# Antibody Fv design against a HicA family toxin

The target is an addiction module toxin of the HicA family.

Target sequence: MPQLPILSGAEVVKTLERGGYRIVRQRGSHIRLASPARPQWPVTVPRHKTIGRGLLRKIIQDAELSVEEFLDLLQK

Starting Fv, numbered sequentially along each chain (H: marks heavy, L: light, and target residues have no prefix): VH: EVQLVQSGAEVKKPGSSVKVSCKASGGTLDDIFFSWVRQAPGQGLEWMGAIFQGAGAANYAQKFQGRVTITADESTSTAYMELSSLRSEDTAVYYCARMEEESEGKEYWGQGTLVTVSS VL: NFMLTQPHSVSESPGKTVTISCTRSSGGISKSRRQWYQQRPGSAPTTVIYEKRKQPSGVPDRFSGSIDSSSNSASLTISGLKTEDEADYYCQSSSMIFSFLVFGGGTKLTVL

A model of the two together, with the target as the first chain:
């Protein structure tokens, strides 16, 4: 399995937005995103300066992306 | 109970633009994507794009990128789809559709708007 | 990008069973949402199967959905066919990486 980078919450949100996720709500320290492909299952990203690899892996899984797909969106 | 009411039929010339509205009433209007789907006469359904109500950015099908603009006005609970540089093959019924975030497969569809592009 | 391929038309007698296939050209069909829509002439589509094989309230149990990962396809099965089932049927799938939806070309069901 490819090793996940260390990212901020802002970088994770930006990466999901490149995948067509849209911010639908901000609740305190958390950002909720949804996709028109899965409007019933939003994804939540904390607004932390650093997202641990375990939490990032869970976020990617919740977005129903592979790690490779997420890394592709992260790159350009 | 959600209802989606669309603007009326339009006849347009090639090269012009059309803007179709979709007003939602009833139900909860938060956390909702409005989708636009068209259907040319005798043809199948074609997804054009979607917008989250209250968000600025829309998602577009690649085929329509650059010609379609999807917007929403949260204060009036209305979504809009504008298609530019119209061609005869854009003649179709244009539907708006909406799925509630916690629905059990419930989708609400507008009545459809016939847009006829003729020279 | 991917395509969903459906047979153009199917026909069957009242009381019999019909199956409508929907084959996805790339990407796993089991990893994405699929919905099936019924559209009668002059009407907007309505959902008959969501989230692979679930039915919305009010849809008869004789409508069922299934998935075959080996052929990368989904199927809508309608048992006990009635003349009221005569309609166009569309499958839908999605791309999660770019958050867009694709419809199949549609299948016209004739009940003879």
């Amino acid at each position: 399995m490819p090793q996940l980078p260390i990212l901020s919450g802002a970088e994770v949100v930006k990466t999901l937005e490149r995948g067509g996720y849209r911010i639908v709500r901000q609740r305190g320290s958390h950002i909720r995103l949804a996709s028109p492909a899965r409007p019933q299952w939003p994804v939540t990203v904390p607004r932390h300066k650093t997202i641990g690899r375990g939490l990032l892996r869970k976020i990617i899984q919740d977005a129903e992306l592979s790690v490779e797909e997420f890394l592709d969106l992260l790159q350009k | 109970e959600v209802q989606l009411v669309q603007s009326g039929a339009e006849v347009k010339k090639p090269g012009s633009s059309v803007k179709v509205s979709c007003k939602a009433s009833g139900g909860t209007l938060d956390d909702i994507f409005f989708s636009w789907v068209r259907q040319a006469p005798g043809q199948g359904l074609e997804w054009m794009g979607a917008i989250f109500q209250g968000a600025g950015a829309a998602n577009y099908a690649q085929k329509f990128q650059g010609r379609v603009t999807i917007t929403a006005d949260e204060s009036t609970s209305t979504a809009y789809m504008e298609l530019s540089s119209l061609r005869s093959e854009d003649t179709a019924v244009y539907y708006c559709a909406r799925m509630e975030e916690e629905s059990e497969g419930k989708e609400y569809w507008g009545q459809g708007t016939l847009v006829t592009v003729s020279s | 990008n991917f395509m969903l391929t459906q047979p153009h038309s199917v026909s069957e007698s009242p009381g019999k069973t019909v199956t409508i296939s929907c084959t996805r050209s790339s990407g796993g069909i089991s990893k994405s949402r699929r919905q099936w829509y019924q559209q009668r002439p002059g009407s907007a589509p309505t959902t008959v199967i969501y989230e692979k094989r679930k039915q919305p309230s009010g849809v008869p149990d004789r409508f069922s959905g299934s998935i075959d990962s080996s052929s990368n396809s989904a199927s809508l099965t309608i048992s006990g066919l009635k003349t009221e089932d005569e309609a166009d049927y569309y499958c839908q799938s999605s791309s999660m990486i770019f958050s867009f939806l694709v419809f199949g070309g549609g299948t016209k069901l004739t009940v003879l």

All structures and outcomes here are computed by a structure prediction model, and none comes from a binding experiment.

## Trial 1: L:Ser94Lys

L:Ser94Lys gives much lower predicted affinity than the starting design, which remains the working design. The serine, in CDR-L3, rests against the target's Ala37, and with lysine the model cannot place the antibody reliably. A long, positive side chain may fit poorly against a loop that also carries Arg38.

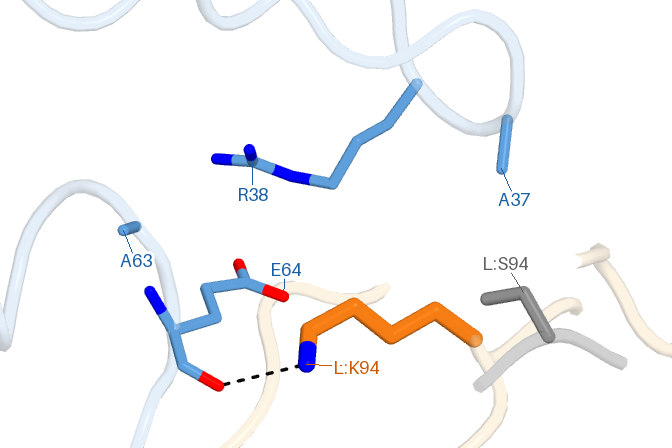
L:Ser94Lys with Ala37, Arg38 and Glu64, showing the old side chain in gray, the new one in orange and target residues in blue. Throughout, dashed lines are the polar contacts of just the one model drawn; the discussion ignores those that don't recur across predictions.

## Trial 2: L:Ser99Phe

With L:Ser99Phe, the Fv is far less likely to bind, by the model. This CDR-L3 serine hydrogen-bonds to Ser35 and the Gly19 backbone while lying against Gly20 and Pro36. The variant has no dependable pose, probably because phenylalanine lacks the hydroxyl and is too bulky to sit so near the target's backbone.

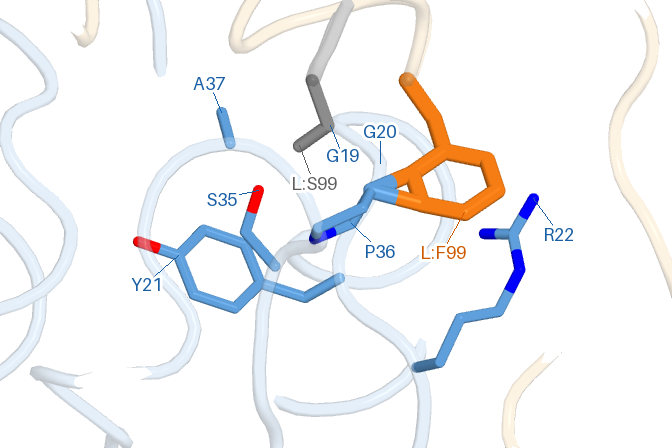
L:Ser99Phe with target residues Gly19 to Arg22 and Ser35 to Ala37.

## Trial 3: H:Ala58Asp

Predicted affinity is lower with H:Ala58Asp. The alanine, in CDR-H2, only grazes Arg22. Aspartate could in principle pair with that arginine, but the modelled complex becomes uncertain, and so slight an original contact does not explain why.

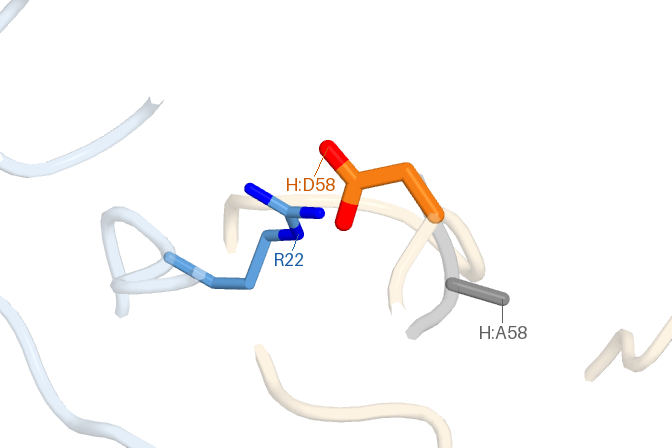
H:Ala58Asp beside Arg22, with the variant laid onto the earlier design's pose.

## Trial 4: L:Arg33Pro

L:Arg33Pro raises predicted affinity and enters the working design. The CDR-L1 arginine lies against Arg38 and Trp41, bringing two positive charges close together. Proline gives up the Trp41 contact but still meets Arg38, and elsewhere H:Ala57 gains a backbone hydrogen bond to Arg22. Relief of charge repulsion is the likely benefit.

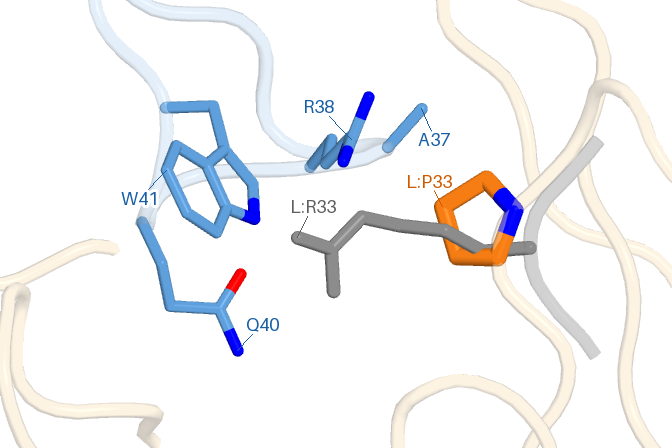
L:Arg33Pro with Ala37, Arg38, Gln40 and Trp41.

## Trial 5: L:Lys31Thr

By the model, L:Lys31Thr makes binding much less likely. The CDR-L1 lysine has only a glancing contact with Glu64, yet the threonine variant cannot be placed with confidence. Lost attraction to the target's acidic residues may contribute, though the contacts do not establish this.

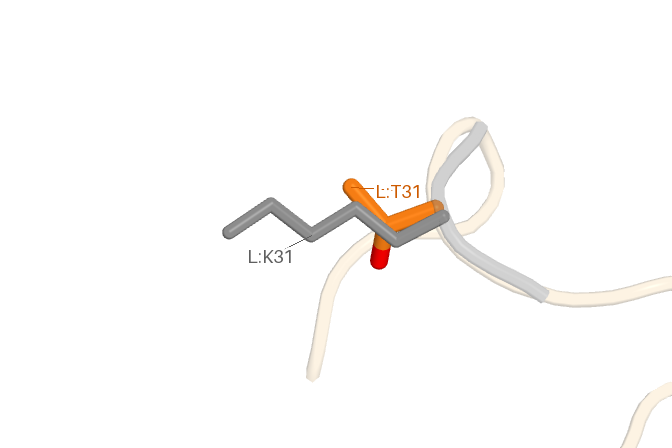
L:Lys31Thr laid onto the earlier design's pose, with no target residue near enough to draw.

## Trial 6: H:Ala57Ile/L:Ile97Trp/L:Phe98His

Together, H:Ala57Ile/L:Ile97Trp/L:Phe98His lower predicted affinity sharply. In the working design, H:Ala57 of CDR-H2 touches Arg22 and makes a backbone hydrogen bond to it. In CDR-L3, L:Ile97 sits against Leu65, Glu69 and Leu73, and L:Phe98 also meets Leu73.

No reliable complex emerges for the variant. Added bulk or a more polar ring beside the leucines could be responsible, but the three effects cannot be separated.

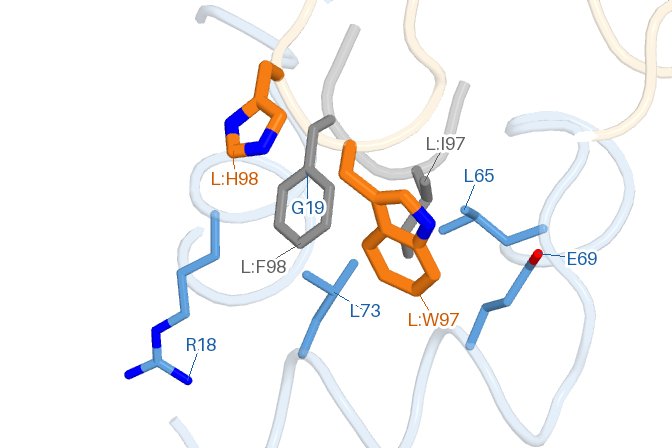
L:Ile97Trp/L:Phe98His with Gly19, Leu65, Glu69 and Leu73.

## Trial 7: H:Ala55Met

H:Ala55Met leaves predicted affinity far below that of the working design. The CDR-H2 alanine brushes Ile23, and methionine reaches Ile23 and Val24 just as lightly. The longer side chain finds no substantial packing, but these contacts do not account for so large a drop.

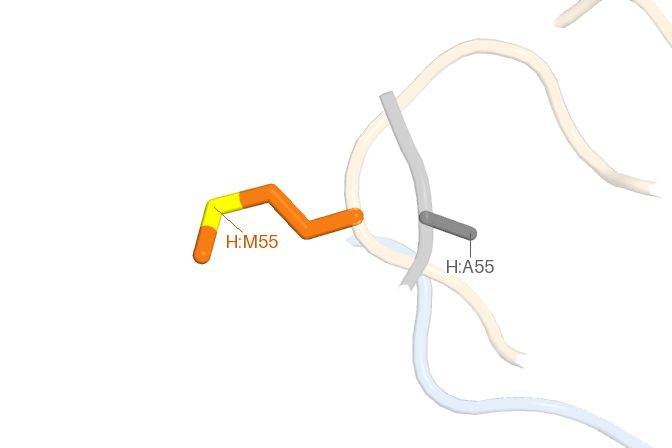
H:Ala55Met with the old binder laid onto the new pose and no target residue close enough to draw.

## Trial 8: H:Phe33Trp

The model finds binding more likely with H:Phe33Trp, and the change is carried forward. Phenylalanine at this CDR-H1 position covers Ala34, Ser35, Pro36 and Pro39. Tryptophan keeps these contacts and extends to Arg22. Aromatic rings pack well against proline, and the larger indole plausibly covers this surface more fully.

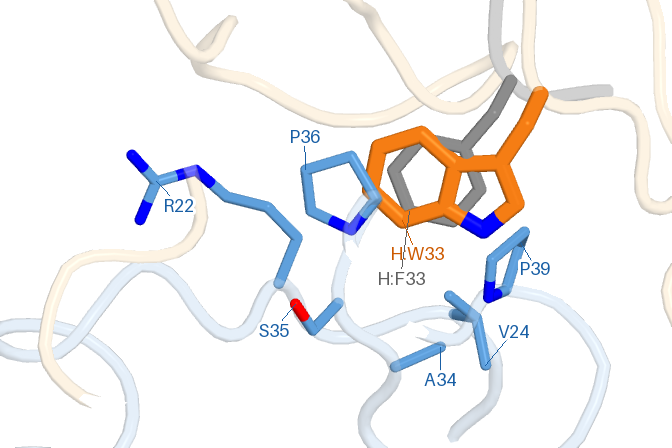
H:Phe33Trp with Arg22, Ala34, Ser35, Pro36 and Pro39.

## Trial 9: H:Ala55Ser

Predicted affinity is much lower with H:Ala55Ser. Like alanine, serine only skims Ile23, and H:Glu102 even gains a salt bridge to Arg32, so the contacts leave the result unexplained. Since a long nonpolar residue and a small polar one both fare badly here, alanine may matter for the shape of CDR-H2.

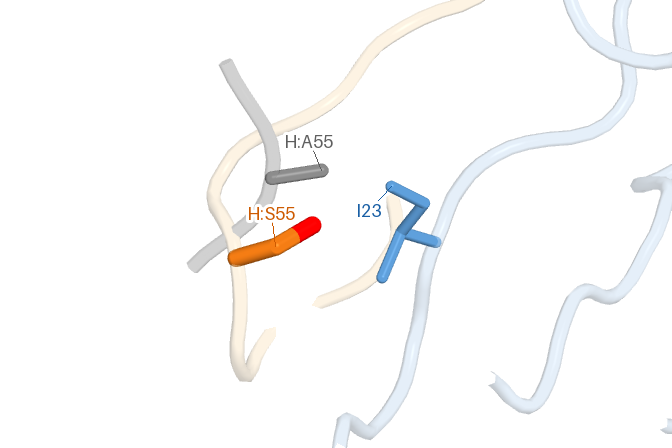
H:Ala55Ser beside Ile23.

## Trial 10: H:Phe52His

H:Phe52His leaves predicted affinity about the same, so the working design keeps phenylalanine. Either ring at this CDR-H2 position lies against Val24. L:Glu51 gains a hydrogen bond to Trp41, while contacts lapse between H:Trp33 and Arg22, L:Pro33 and Arg38, and L:Met96 and Tyr21. The smaller, more polar ring seems adequate for Val24, and the other shifts may offset one another.

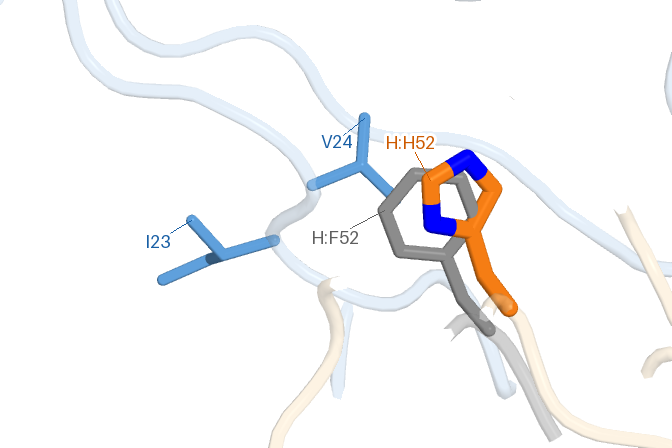
H:Phe52His with Ile23 and Val24.

## Trial 11: H:Asn59His/H:Glu102Ala/L:Glu51Asp

The H:Asn59His/H:Glu102Ala/L:Glu51Asp variant is far less likely to bind, by the model. H:Asn59, in CDR-H2, hydrogen-bonds to Arg22 and the Gly20 backbone and leans on Pro36. L:Glu51, in CDR-L2, touches Trp41, whereas H:Glu102, in CDR-H3, has no consistent partner.

The variant's placement is uncertain. Histidine may not reproduce the asparagine's hydrogen bonds, and aspartate may fall short of Trp41, but neither change is tested alone.

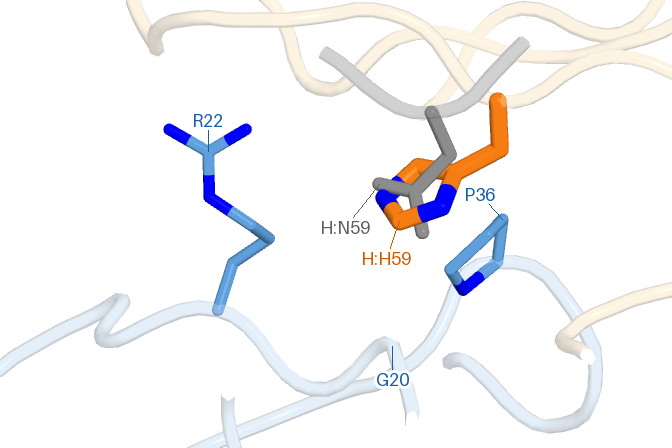
H:Asn59His with Gly20, Arg22 and Pro36.

## Trial 12: H:Trp33Val/H:Asn59Phe/L:Glu51Asp

H:Trp33Val/H:Asn59Phe/L:Glu51Asp brings a steep fall in predicted affinity. Valine removes the broad ring over Arg22, Ala34, Ser35, Pro36 and Pro39. Phenylalanine cannot supply side-chain hydrogen bonds to Gly20 or Arg22, and aspartate again shortens the residue facing Trp41. Any of these might explain why the model settles on no trustworthy arrangement.

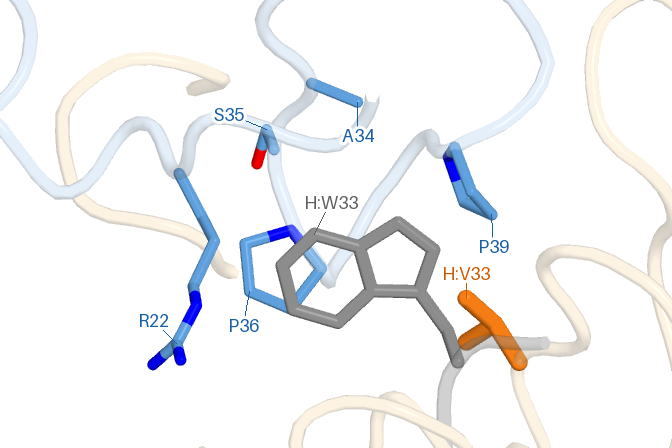
H:Trp33Val with Arg22, Ala34, Ser35, Pro36 and Pro39.

## Trial 13: H:Phe52Tyr/H:Asn59Asp/L:Ser95Arg

With H:Phe52Tyr/H:Asn59Asp/L:Ser95Arg, predicted affinity is far lower. Tyrosine still meets Val24, and the CDR-L3 arginine grazes Ala37 as the serine does. Aspartate stays against Pro36 and forms a salt bridge with Arg22, but loses the hydrogen bond to the Gly20 backbone. H:Trp33 also parts from Arg22, L:Ser94 from Ala37, and L:Met96 from Glu64.

Asparagine's side chain can donate a hydrogen bond, which charged aspartate cannot, and the salt bridge may be a poor substitute. The accompanying changes keep this reading tentative.

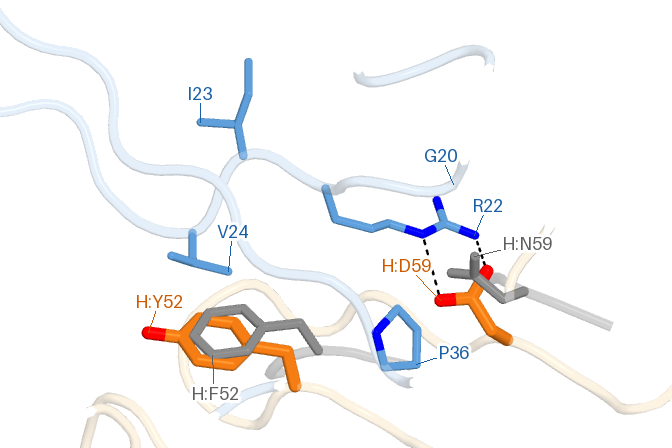
H:Phe52Tyr/H:Asn59Asp with Gly20, Arg22, Val24 and Pro36.

## Trial 14: H:Ala50Leu

Binding becomes much less likely in the model with H:Ala50Leu. In the working design this CDR-H2 alanine only just reaches Pro36. Leucine makes a fuller contact, but H:Ala57 loses its packing against Arg22, H:Ala58 its backbone hydrogen bond to Arg22, and H:Asn59 its bond to the Gly20 backbone. The extra bulk appears to wedge the rest of CDR-H2 away from the target.

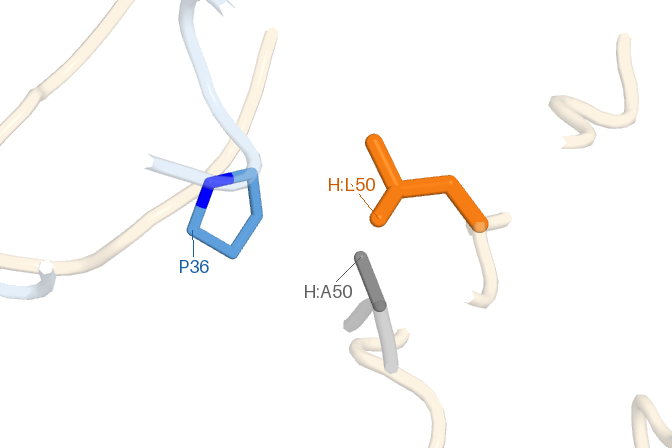
H:Ala50Leu beside Pro36.

## Trial 15: L:Ile97Tyr

Predicted affinity is essentially unchanged by L:Ile97Tyr, which is not adopted. Tyrosine keeps the isoleucine's contacts with Glu69 and Leu73 and adds Gly19. L:Lys31 gains a salt bridge to Glu69, and L:Phe98 meets Ala37 and Arg38. In exchange, L:Ser94 loses Ala37, and L:Met96 loses Tyr21 and Arg38. CDR-L3 seems to accommodate the ring by redistributing its contacts.

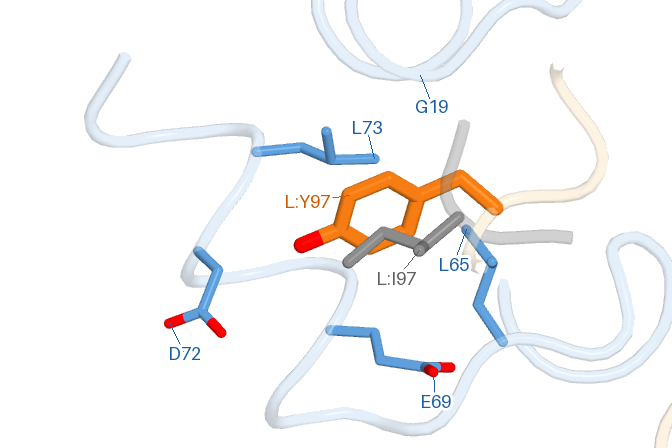
L:Ile97Tyr with Gly19, Leu65, Glu69 and Leu73.

## Trial 16: H:Phe52His/H:Glu101Val/H:Glu102Gly

Predicted affinity is higher with H:Phe52His/H:Glu101Val/H:Glu102Gly, and all three changes join the working design. Histidine touches Ala34 as well as Val24. In CDR-H3, valine trades the salt bridges of H:Glu101 with Arg25 and Arg32 for packing against Gln40. Glycine makes a backbone hydrogen bond to Gln40, where H:Glu102 has no steady contact.

Elsewhere, H:Asp31 switches its salt bridge from Arg25 to Arg32, H:Trp33 hydrogen-bonds to the Pro39 backbone, and framework residue H:Trp47 meets Pro36. H:Trp33 and H:Ala57 both lose their packing against Arg22.

Because H:Phe52His alone is neutral, the gain probably involves the CDR-H3 changes, perhaps in concert with the histidine. A flexible glycine may let the loop settle against Gln40, but its contribution cannot be separated from the valine's.

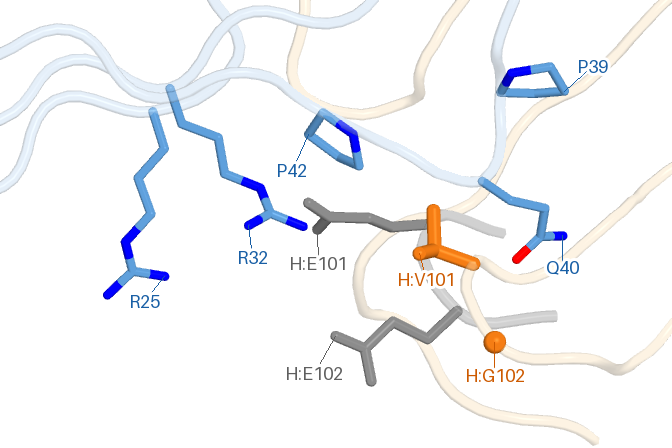
H:Glu101Val/H:Glu102Gly with Arg25, Arg32, Pro39 and Gln40.

## The combined changes

The best design overall carries H:Phe33Trp/H:Phe52His/H:Glu101Val/H:Glu102Gly/L:Arg33Pro. Its predicted affinity is far higher than that of the starting Fv, and its interface is modelled with confidence.

Final Fv: VH: EVQLVQSGAEVKKPGSSVKVSCKASGGTLDDIWFSWVRQAPGQGLEWMGAIHQGAGAANYAQKFQGRVTITADESTSTAYMELSSLRSEDTAVYYCARMEVGSEGKEYWGQGTLVTVSS VL: NFMLTQPHSVSESPGKTVTISCTRSSGGISKSPRQWYQQRPGSAPTTVIYEKRKQPSGVPDRFSGSIDSSSNSASLTISGLKTEDEADYYCQSSSMIFSFLVFGGGTKLTVL

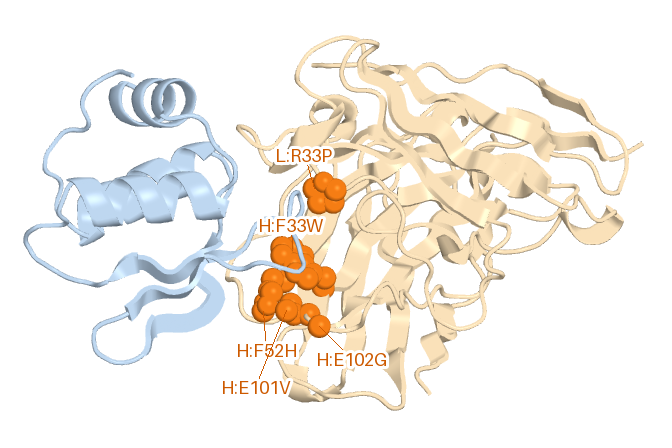
The whole final complex, with the target in pale blue, the binder in pale orange and side chains that differ from the start as orange spheres.

## What this target wants from a binder

The predictions favor close coverage of the stretch from Ala34 to Trp41, centered on Pro36. A large aromatic suits H:33, where tryptophan offers both a broad face and a hydrogen bond donor. Opposite Arg38, uncharged proline at L:33 is preferred to arginine. Valine at H:101 and glycine at H:102 engage Gln40 and are favored as a set with histidine at H:52, even at the cost of salt bridges.

Around Gly19 and Gly20, the model favors compact hydrogen-bonding residues: serine at L:99 and probably asparagine at H:59, which is replaced only alongside other changes. Isoleucine or tyrosine at L:97 can cover Glu69 and Leu73, and phenylalanine or histidine at H:52 serves for Val24. In the final complex, H:Asp31 and L:Lys31 supply complementary charges for Arg32 and Glu69.

The predictions argue against bulky replacements for the small residues at H:50, L:94 and L:99. They also favor keeping H:Ala55, H:Ala58 and L:Lys31, which show that a residue making little contact is not necessarily free to change.